# Editing a nanobody against YajC

The target is the preprotein translocase subunit YajC from Verrucomicrobiae.

Target sequence: MKTLQLILLVTAITLSAHADTLTPVKDSTQAAMLETQSGKQVELMLKSGQSIGGKVTFVGDNIVHLAALTGKEMYEATVSISDISAVVVRTAK

Starting nanobody, numbered sequentially rather than by an antibody scheme: QVQLQESGGGLVQAGGSLRLSCAASGSTATFKRVGWYRQAPGKQREFVAISEGPIVLPAGSVKGRFTISRDNAKNTVYLQMNSLEPEDTAVYYCNVLKDNRKYWGQGTQVTVSA

Structure prediction before any mutation:
Amino acid sequence: MKTLQLILLVTAITLSAHADTLTPVKDSTQAAMLETQSGKQVELMLKSGQSIGGKVTFVGDNIVHLAALTGKEMYEATVSISDISAVVVRTAK
Amino acid sequence: QVQLQESGGGLVQAGGSLRLSCAASGSTATFKRVGWYRQAPGKQREFVAISEGPIVLPAGSVKGRFTISRDNAKNTVYLQMNSLEPEDTAVYYCNVLKDNRKYWGQGTQVTVSA
Repeated sequence: MKTLQLILLVTAITLSAHADTLTPVKDSTQAAMLETQSGKQVELMLKSGQSIGGKVTFVGDNIVHLAALTGKEMYEATVSISDISAVVVRTAK
Repeated sequence: QVQLQESGGGLVQAGGSLRLSCAASGSTATFKRVGWYRQAPGKQREFVAISEGPIVLPAGSVKGRFTISRDNAKNTVYLQMNSLEPEDTAVYYCNVLKDNRKYWGQGTQVTVSA
């Protein structure tokens, strides 16, 4: 009764907003990997050596849109997927 | 122009299975990326599974339990959900990517009881 109801309430408050771990498969592309992070915070390492972080809001064929940029929360950016050298995500258990 | 309609949701007991369908109209059956997302009450929409070319990627939380597939002849995308858990309770949305635009369905409710 009480403990089972408490467990149910705890599971309803779960941190399902946990970022997924990156689990690539054969022939995975950066576009597909970015789509798995839709709605979540990422850091993108660019071929230039620069980094840009933000929340993934749209993944097209050629660009990714980031909102609420890290360190520039009032800003958004589009990033060329072909310029991305790494997609970095925070794992949460 | 592209319109998506999800179906197949409902109430199911934990451990059960459901198959969701997403019928597309208003375009050809050639979608570069198709996917399933879900949103539980009070939470942000989250990724469930995508299919893009030869690539099939499930979210880690549903790997081994959920399978995305397509039937191009019927212009329909499926999500087979097995071993359902109460944490899978959400509104499930399909989407497709066409011409750098995403199209979303209206969603279908899935409720998994203990």

All structures and outcomes here are computed predictions, untested by experiment.

## 1. K32→N and P58→E

The binder's K32, in CDR1, forms a salt bridge with target D61, while its P58, in CDR2, grazes target T23. With both edits, does the binder become less sticky?

Yes, it is predicted to be less sticky, so the starting design remains the parent. No reliable pose emerges. Neutral asparagine cannot keep the salt bridge, which may explain the loss.

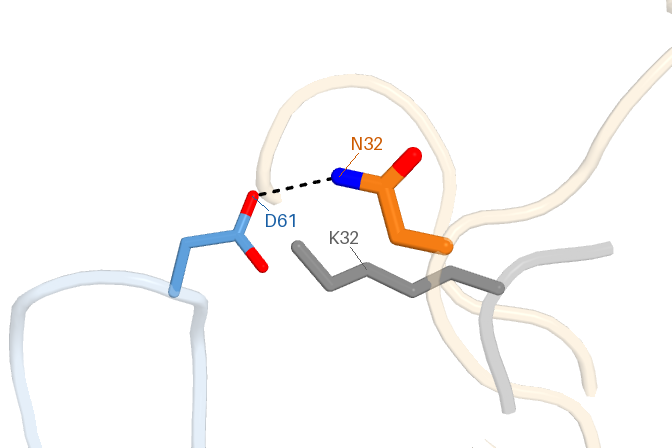
K32→N beside target D61, with the old side chain gray, the new one orange and target residues blue. Each close-up shows one of several predicted models, with close polar atoms joined by dashes; the discussion ignores those that don't recur across predictions.

## 2. K32→H and I55→F

Histidine replaces the lysine paired with target D61, and phenylalanine replaces a CDR2 isoleucine resting against target D27, S28 and A32. Would this candidate outcompete the parent?

No, it would be expected to lose, and its placement is uncertain. Either the mostly uncharged histidine or the bulky phenylalanine could be responsible.

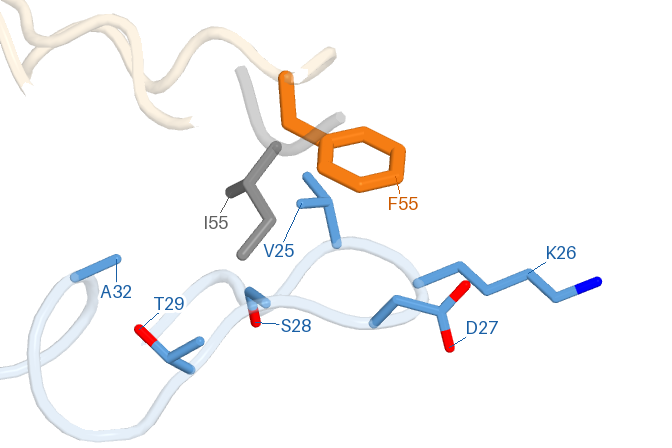
I55→F near target D27, S28 and A32.

## 3. K32→N and R33→W

In CDR1, K32 pairs with target D61, while R33 forms a salt bridge with target E35 and a hydrogen bond to the V59 backbone. Do these edits do anything to binding?

Yes, they greatly weaken predicted binding, leaving no dependable pose. Removing neighbouring positive charges probably suits this acidic surface poorly, and tryptophan cannot reproduce arginine's bonding.

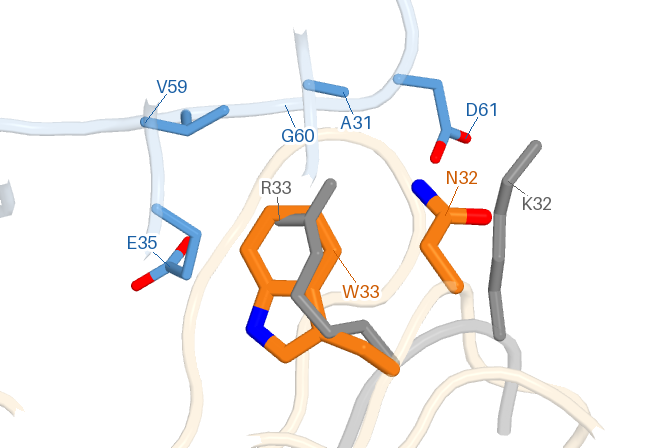
R33→W and K32→N, overlaid on the parent's pose, near target E35, V59 and D61.

## 4. P58→L and L97→I

The binder's P58 brushes target T23, and L97 in CDR3 lightly meets target V59, G60 and D61. Is the edited binder less sticky?

Yes, far less sticky in the prediction, with no trustworthy placement. Such faint original contacts do not explain so large a loss.

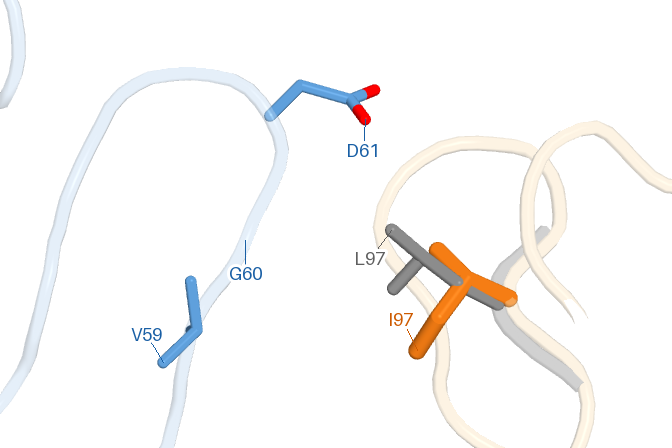
L97→I, overlaid on the parent's pose, beside target V59, G60 and D61.

## 5. V56→A and D99→R

V56 in CDR2 skims target V25, and D99 in CDR3 has no lasting target contact. Would this candidate beat the parent to the target?

Yes, plausibly: it is predicted to bind better and becomes the parent. A56 still skims target V25, and R99 just reaches target D61. The binder's N100 gains a backbone hydrogen bond to D61, and its E52 no longer sits close to that like charge. Binder F47 now meets target E35, while I55 trades target A32 for V25. Swapping an acid for a base near D61 may help, though neither edit is tested alone.

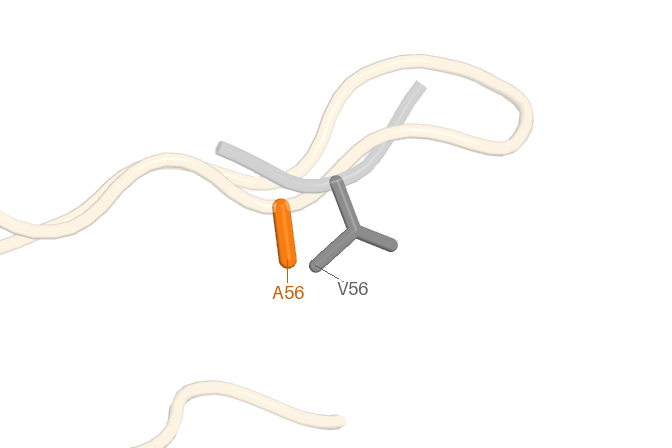
V56→A, with no target residue close enough to draw.

## 6. L57→F and L97→I

L57 in CDR2 nestles against target V25, A32 and T36, and binder L97 now rests on target G60. Do the edits affect binding at all?

Yes, they weaken modelled binding. F57 keeps target A32 and T36 and adds S28 and M33, but leaves V25. I97 still meets target G60. Binder E52 gains a hydrogen bond to target T29, while F47 loses target E35. The ring may force a poorer fit despite the added contacts, although I97 could also contribute.

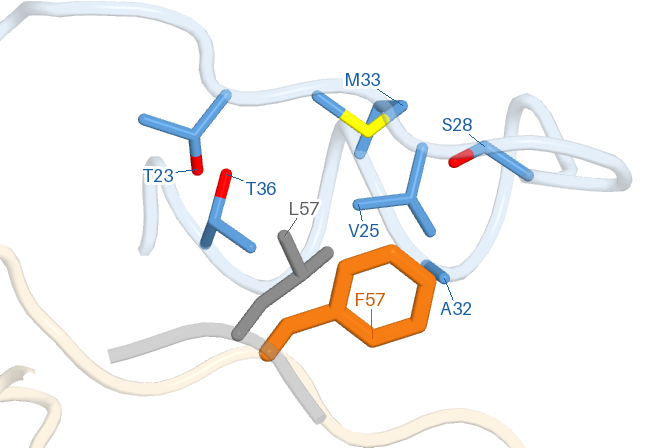
L57→F among target V25, S28, A32, M33 and T36.

## 7. N100→R and K102→I

In CDR3, N100 hydrogen-bonds to target D61 and N62, while K102 forms a salt bridge with target E35 and lies against F58. Does the binder lose stickiness with these edits?

Yes, it is predicted to lose a great deal, and its pose is unresolved. Isoleucine cannot pair with an acid, and arginine is probably too long for asparagine's close hydrogen bonds.

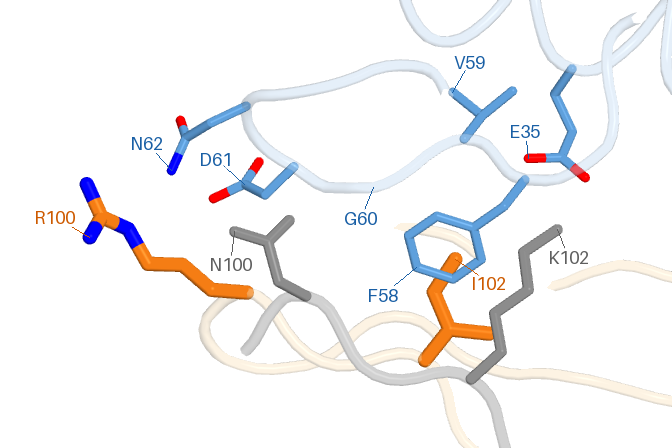
N100→R and K102→I near target E35, F58, D61 and N62.

## 8. V34→M and I55→L

V34 in CDR1 makes no persistent target contact, while binder I55 lies against target V25, D27 and S28. Would this candidate outcompete the parent?

Yes, it is expected to, and both edits carry forward. M34 stays off the target, and L55 keeps target D27 and S28. The contacts do not explain the gain, which might come from packing within the nanobody.

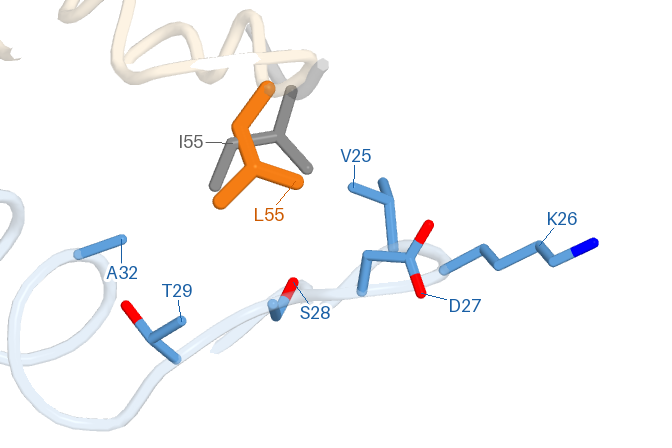
I55→L near target V25, D27 and S28.

## 9. L97→Y and N100→R

The binder's L97 now sits against target F58, G60 and D61, and its N100 hydrogen-bonds to target D61 and N62. Do these edits make any difference to binding?

Yes, predicted binding weakens sharply, with no convincing pose. The larger side chains may crowd this target loop. N100→R also appears in candidate 7, making it a suspect without isolating it.

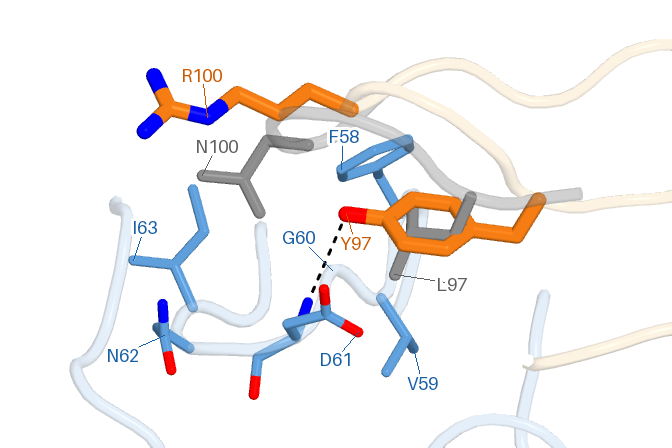
L97→Y and N100→R along target F58 through I63.

## 10. I50→G and R101→M

I50 in CDR2 presses against A32 and E35 on the target's helix, and R101 in CDR3 grazes target F58. Does the binder become less sticky?

Yes, much less by prediction, and it cannot be placed reliably. Glycine removes the side chain covering the helix and may loosen CDR2, the likelier cause given R101's marginal contact.

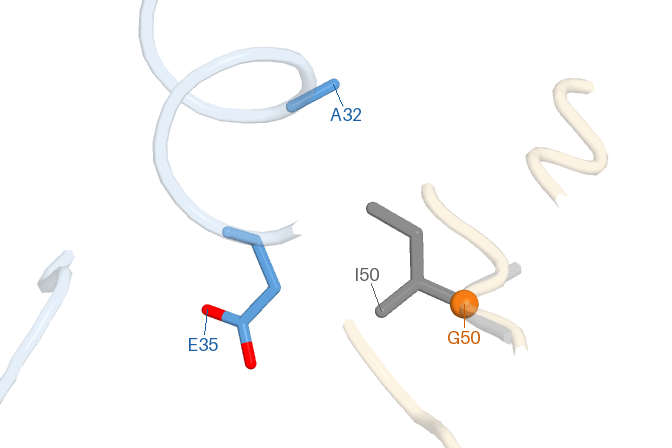
I50→G, overlaid on the parent's pose, beside target A32 and E35.

## 11. L55→E and L57→N

In CDR2, L55 contacts target D27 and S28, and L57 contacts target V25 and T36. Would this candidate win the target from the parent?

No, it is predicted to lose badly. The pose shifts, E55 lies near the like charge of target D27, and N57 only brushes target V25. Repulsion and lost hydrophobic packing probably combine.

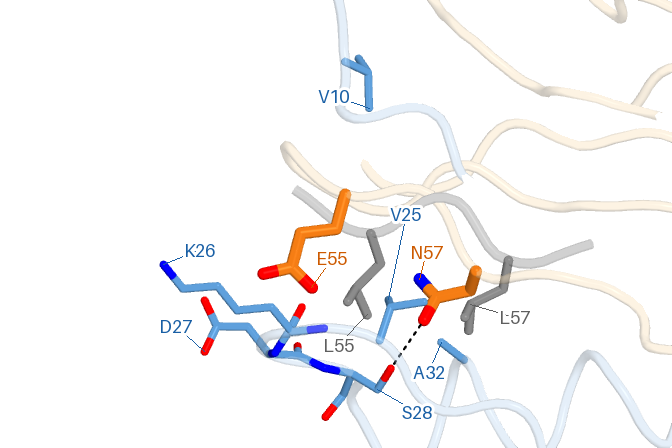
L55→E and L57→N near target V25, D27 and S28, with the parent overlaid on the new pose.

## 12. E52→Y and K102→N

E52 in CDR2 lightly touches target T29 and A32, while binder K102 pairs with target E35. Do the edits change binding at all?

Yes, they severely weaken it in the prediction, and no clear pose results. Losing the salt bridge is a plausible cause, but tyrosine may also be too bulky here.

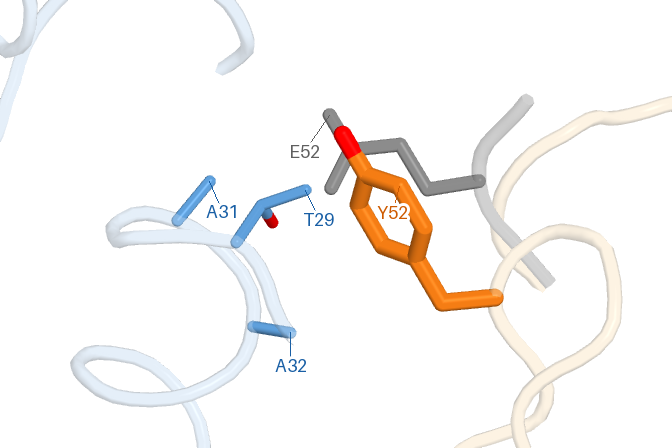
E52→Y near target T29, A31 and A32.

## 13. R33→P and K102→F

The binder's R33 and K102 both form salt bridges with target E35, and R33 also hydrogen-bonds to the target backbone at V59 and G60. Is this candidate less sticky than the parent?

Yes, it is computed to be far less sticky, with its position in doubt. Neither replacement can balance the charge on target E35, and proline may also distort CDR1.

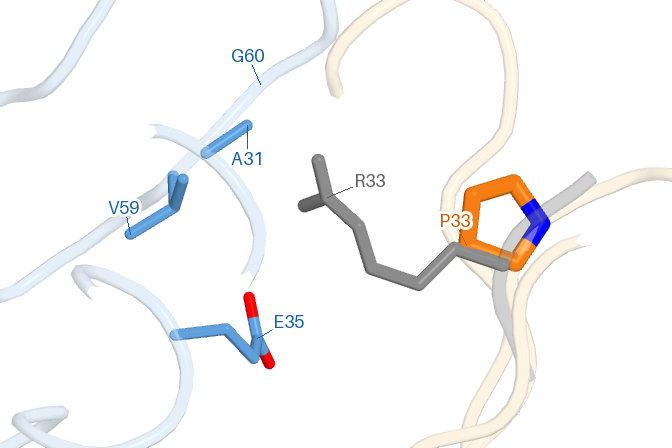
R33→P, overlaid on the parent's pose, near target E35, V59 and G60.

## 14. P58→E and R101→F

The binder's P58 now has no consistent target contact, and its R101 skims target F58. Would this candidate outcompete the parent?

Yes, the prediction favors it, and it becomes the parent. E58 stays off the target, F101 only skims target F58, and binder R99 gains a backbone hydrogen bond to target D61. The benefit may therefore be indirect, through the shape of CDR3. Tolerance of P58→E here also points suspicion toward K32→N in candidate 1.

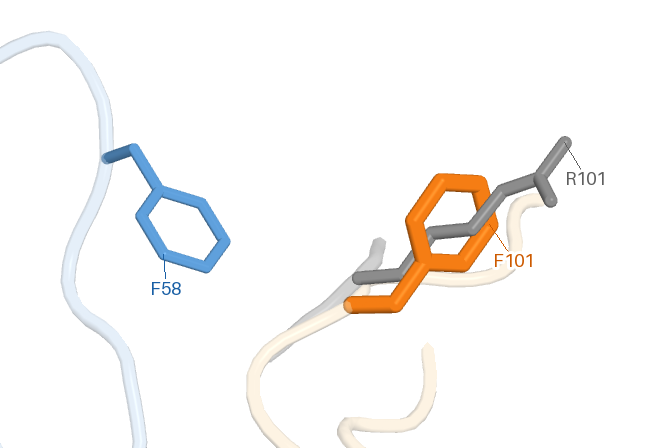
R101→F beside target F58.

## 15. L55→I and N100→D

Binder L55 rests on target D27 and S28, while N100 hydrogen-bonds to target D61 and N62 and touches I63. Do these edits do anything to binding?

Yes, they weaken predicted binding. I55 keeps the same partners. D100 still hydrogen-bonds to the target loop but brings negative charge near target D61, as binder E52 now does too, and R99 loses its backbone bond. Repulsion is a likely cause, though undoing I55→L may contribute.

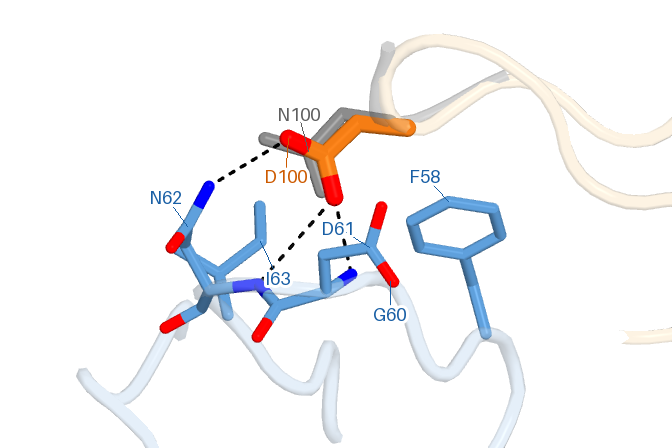
N100→D near target G60, D61, N62 and I63.

## 16. E52→Y and R99→G

Binder E52 grazes target T29 and A32, and the backbone of R99 hydrogen-bonds to target D61. Do the edits leave the binder less sticky?

Yes, predicted stickiness falls steeply, and no credible pose remains. Glycine can still make backbone bonds but may leave CDR3 too flexible. E52→Y, shared with candidate 12, could equally be responsible.

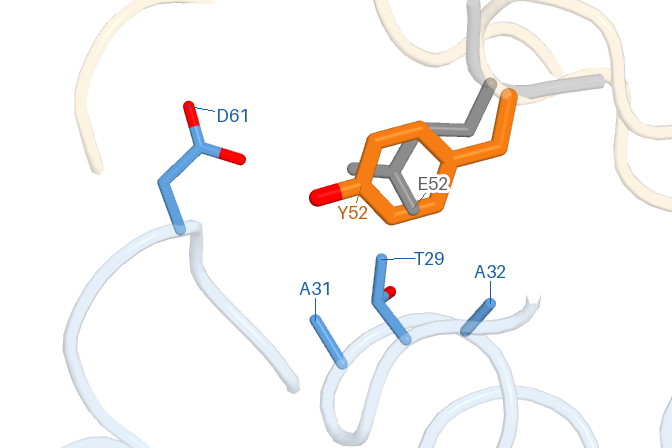
E52→Y near target T29, A31, A32 and D61.

## 17. P54→I and K102→T

P54 in CDR2 leans on target D27, while binder K102 pairs with target E35 and lies along F58. Would this candidate displace the parent from the target?

No, it is expected to lose heavily, and its placement is unreliable. Threonine lacks lysine's charge and reach, and removing proline may relax a useful CDR2 shape.

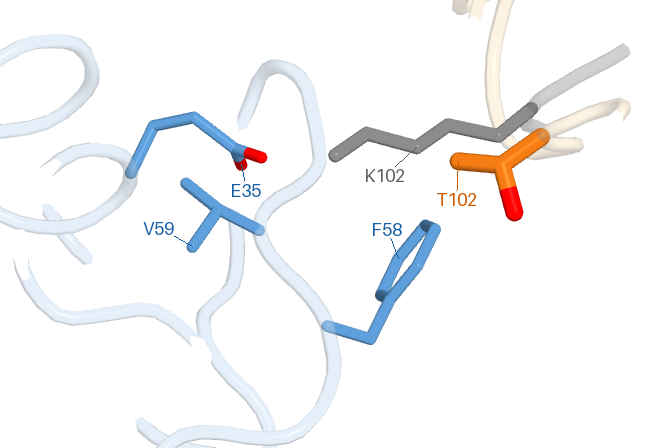
K102→T near target E35, F58 and V59.

## What this target wants from a binder

The best design is candidate 14, carrying V34→M, I55→L, V56→A, P58→E, D99→R and R101→F. It is predicted to bind far better than the start, with moderate confidence in its interface.

Final sequence: QVQLQESGGGLVQAGGSLRLSCAASGSTATFKRMGWYRQAPGKQREFVAISEGPLALEAGSVKGRFTISRDNAKNTVYLQMNSLEPEDTAVYYCNVLKRNFKYWGQGTQVTVSA

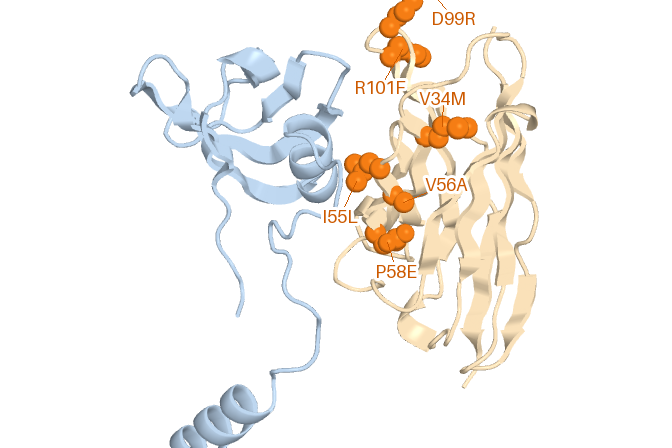
The final complex, with the target pale blue, the binder pale orange and side chains that differ from the start as orange spheres.

The predictions favor long, positive side chains at binder positions 33 and 102, both paired with target E35. Every candidate that replaces either fares far worse, though always alongside another edit. The binder's framework aromatics complete this patch: Y37 hydrogen-bonds to target E35 and S38, and F47 covers target E35 and T36.

Around target D61, they favor a compact, neutral hydrogen-bonding residue at binder position 100, with leucine at 97 and arginine at 99. Keeping binder K32 seems prudent, although its salt bridge is not among the final contacts.

Along the target's helix and the preceding loop, they favor aliphatic side chains in CDR2: I50, P54, L55 and L57.

They disfavor candidates that put acids beside target D27 or D61, glycine at binder position 50 or 99, or aromatic rings at 52, 55, 57 or 97. The predicted gains come from keeping the central contacts while making conservative swaps or editing positions that have little contact with the target.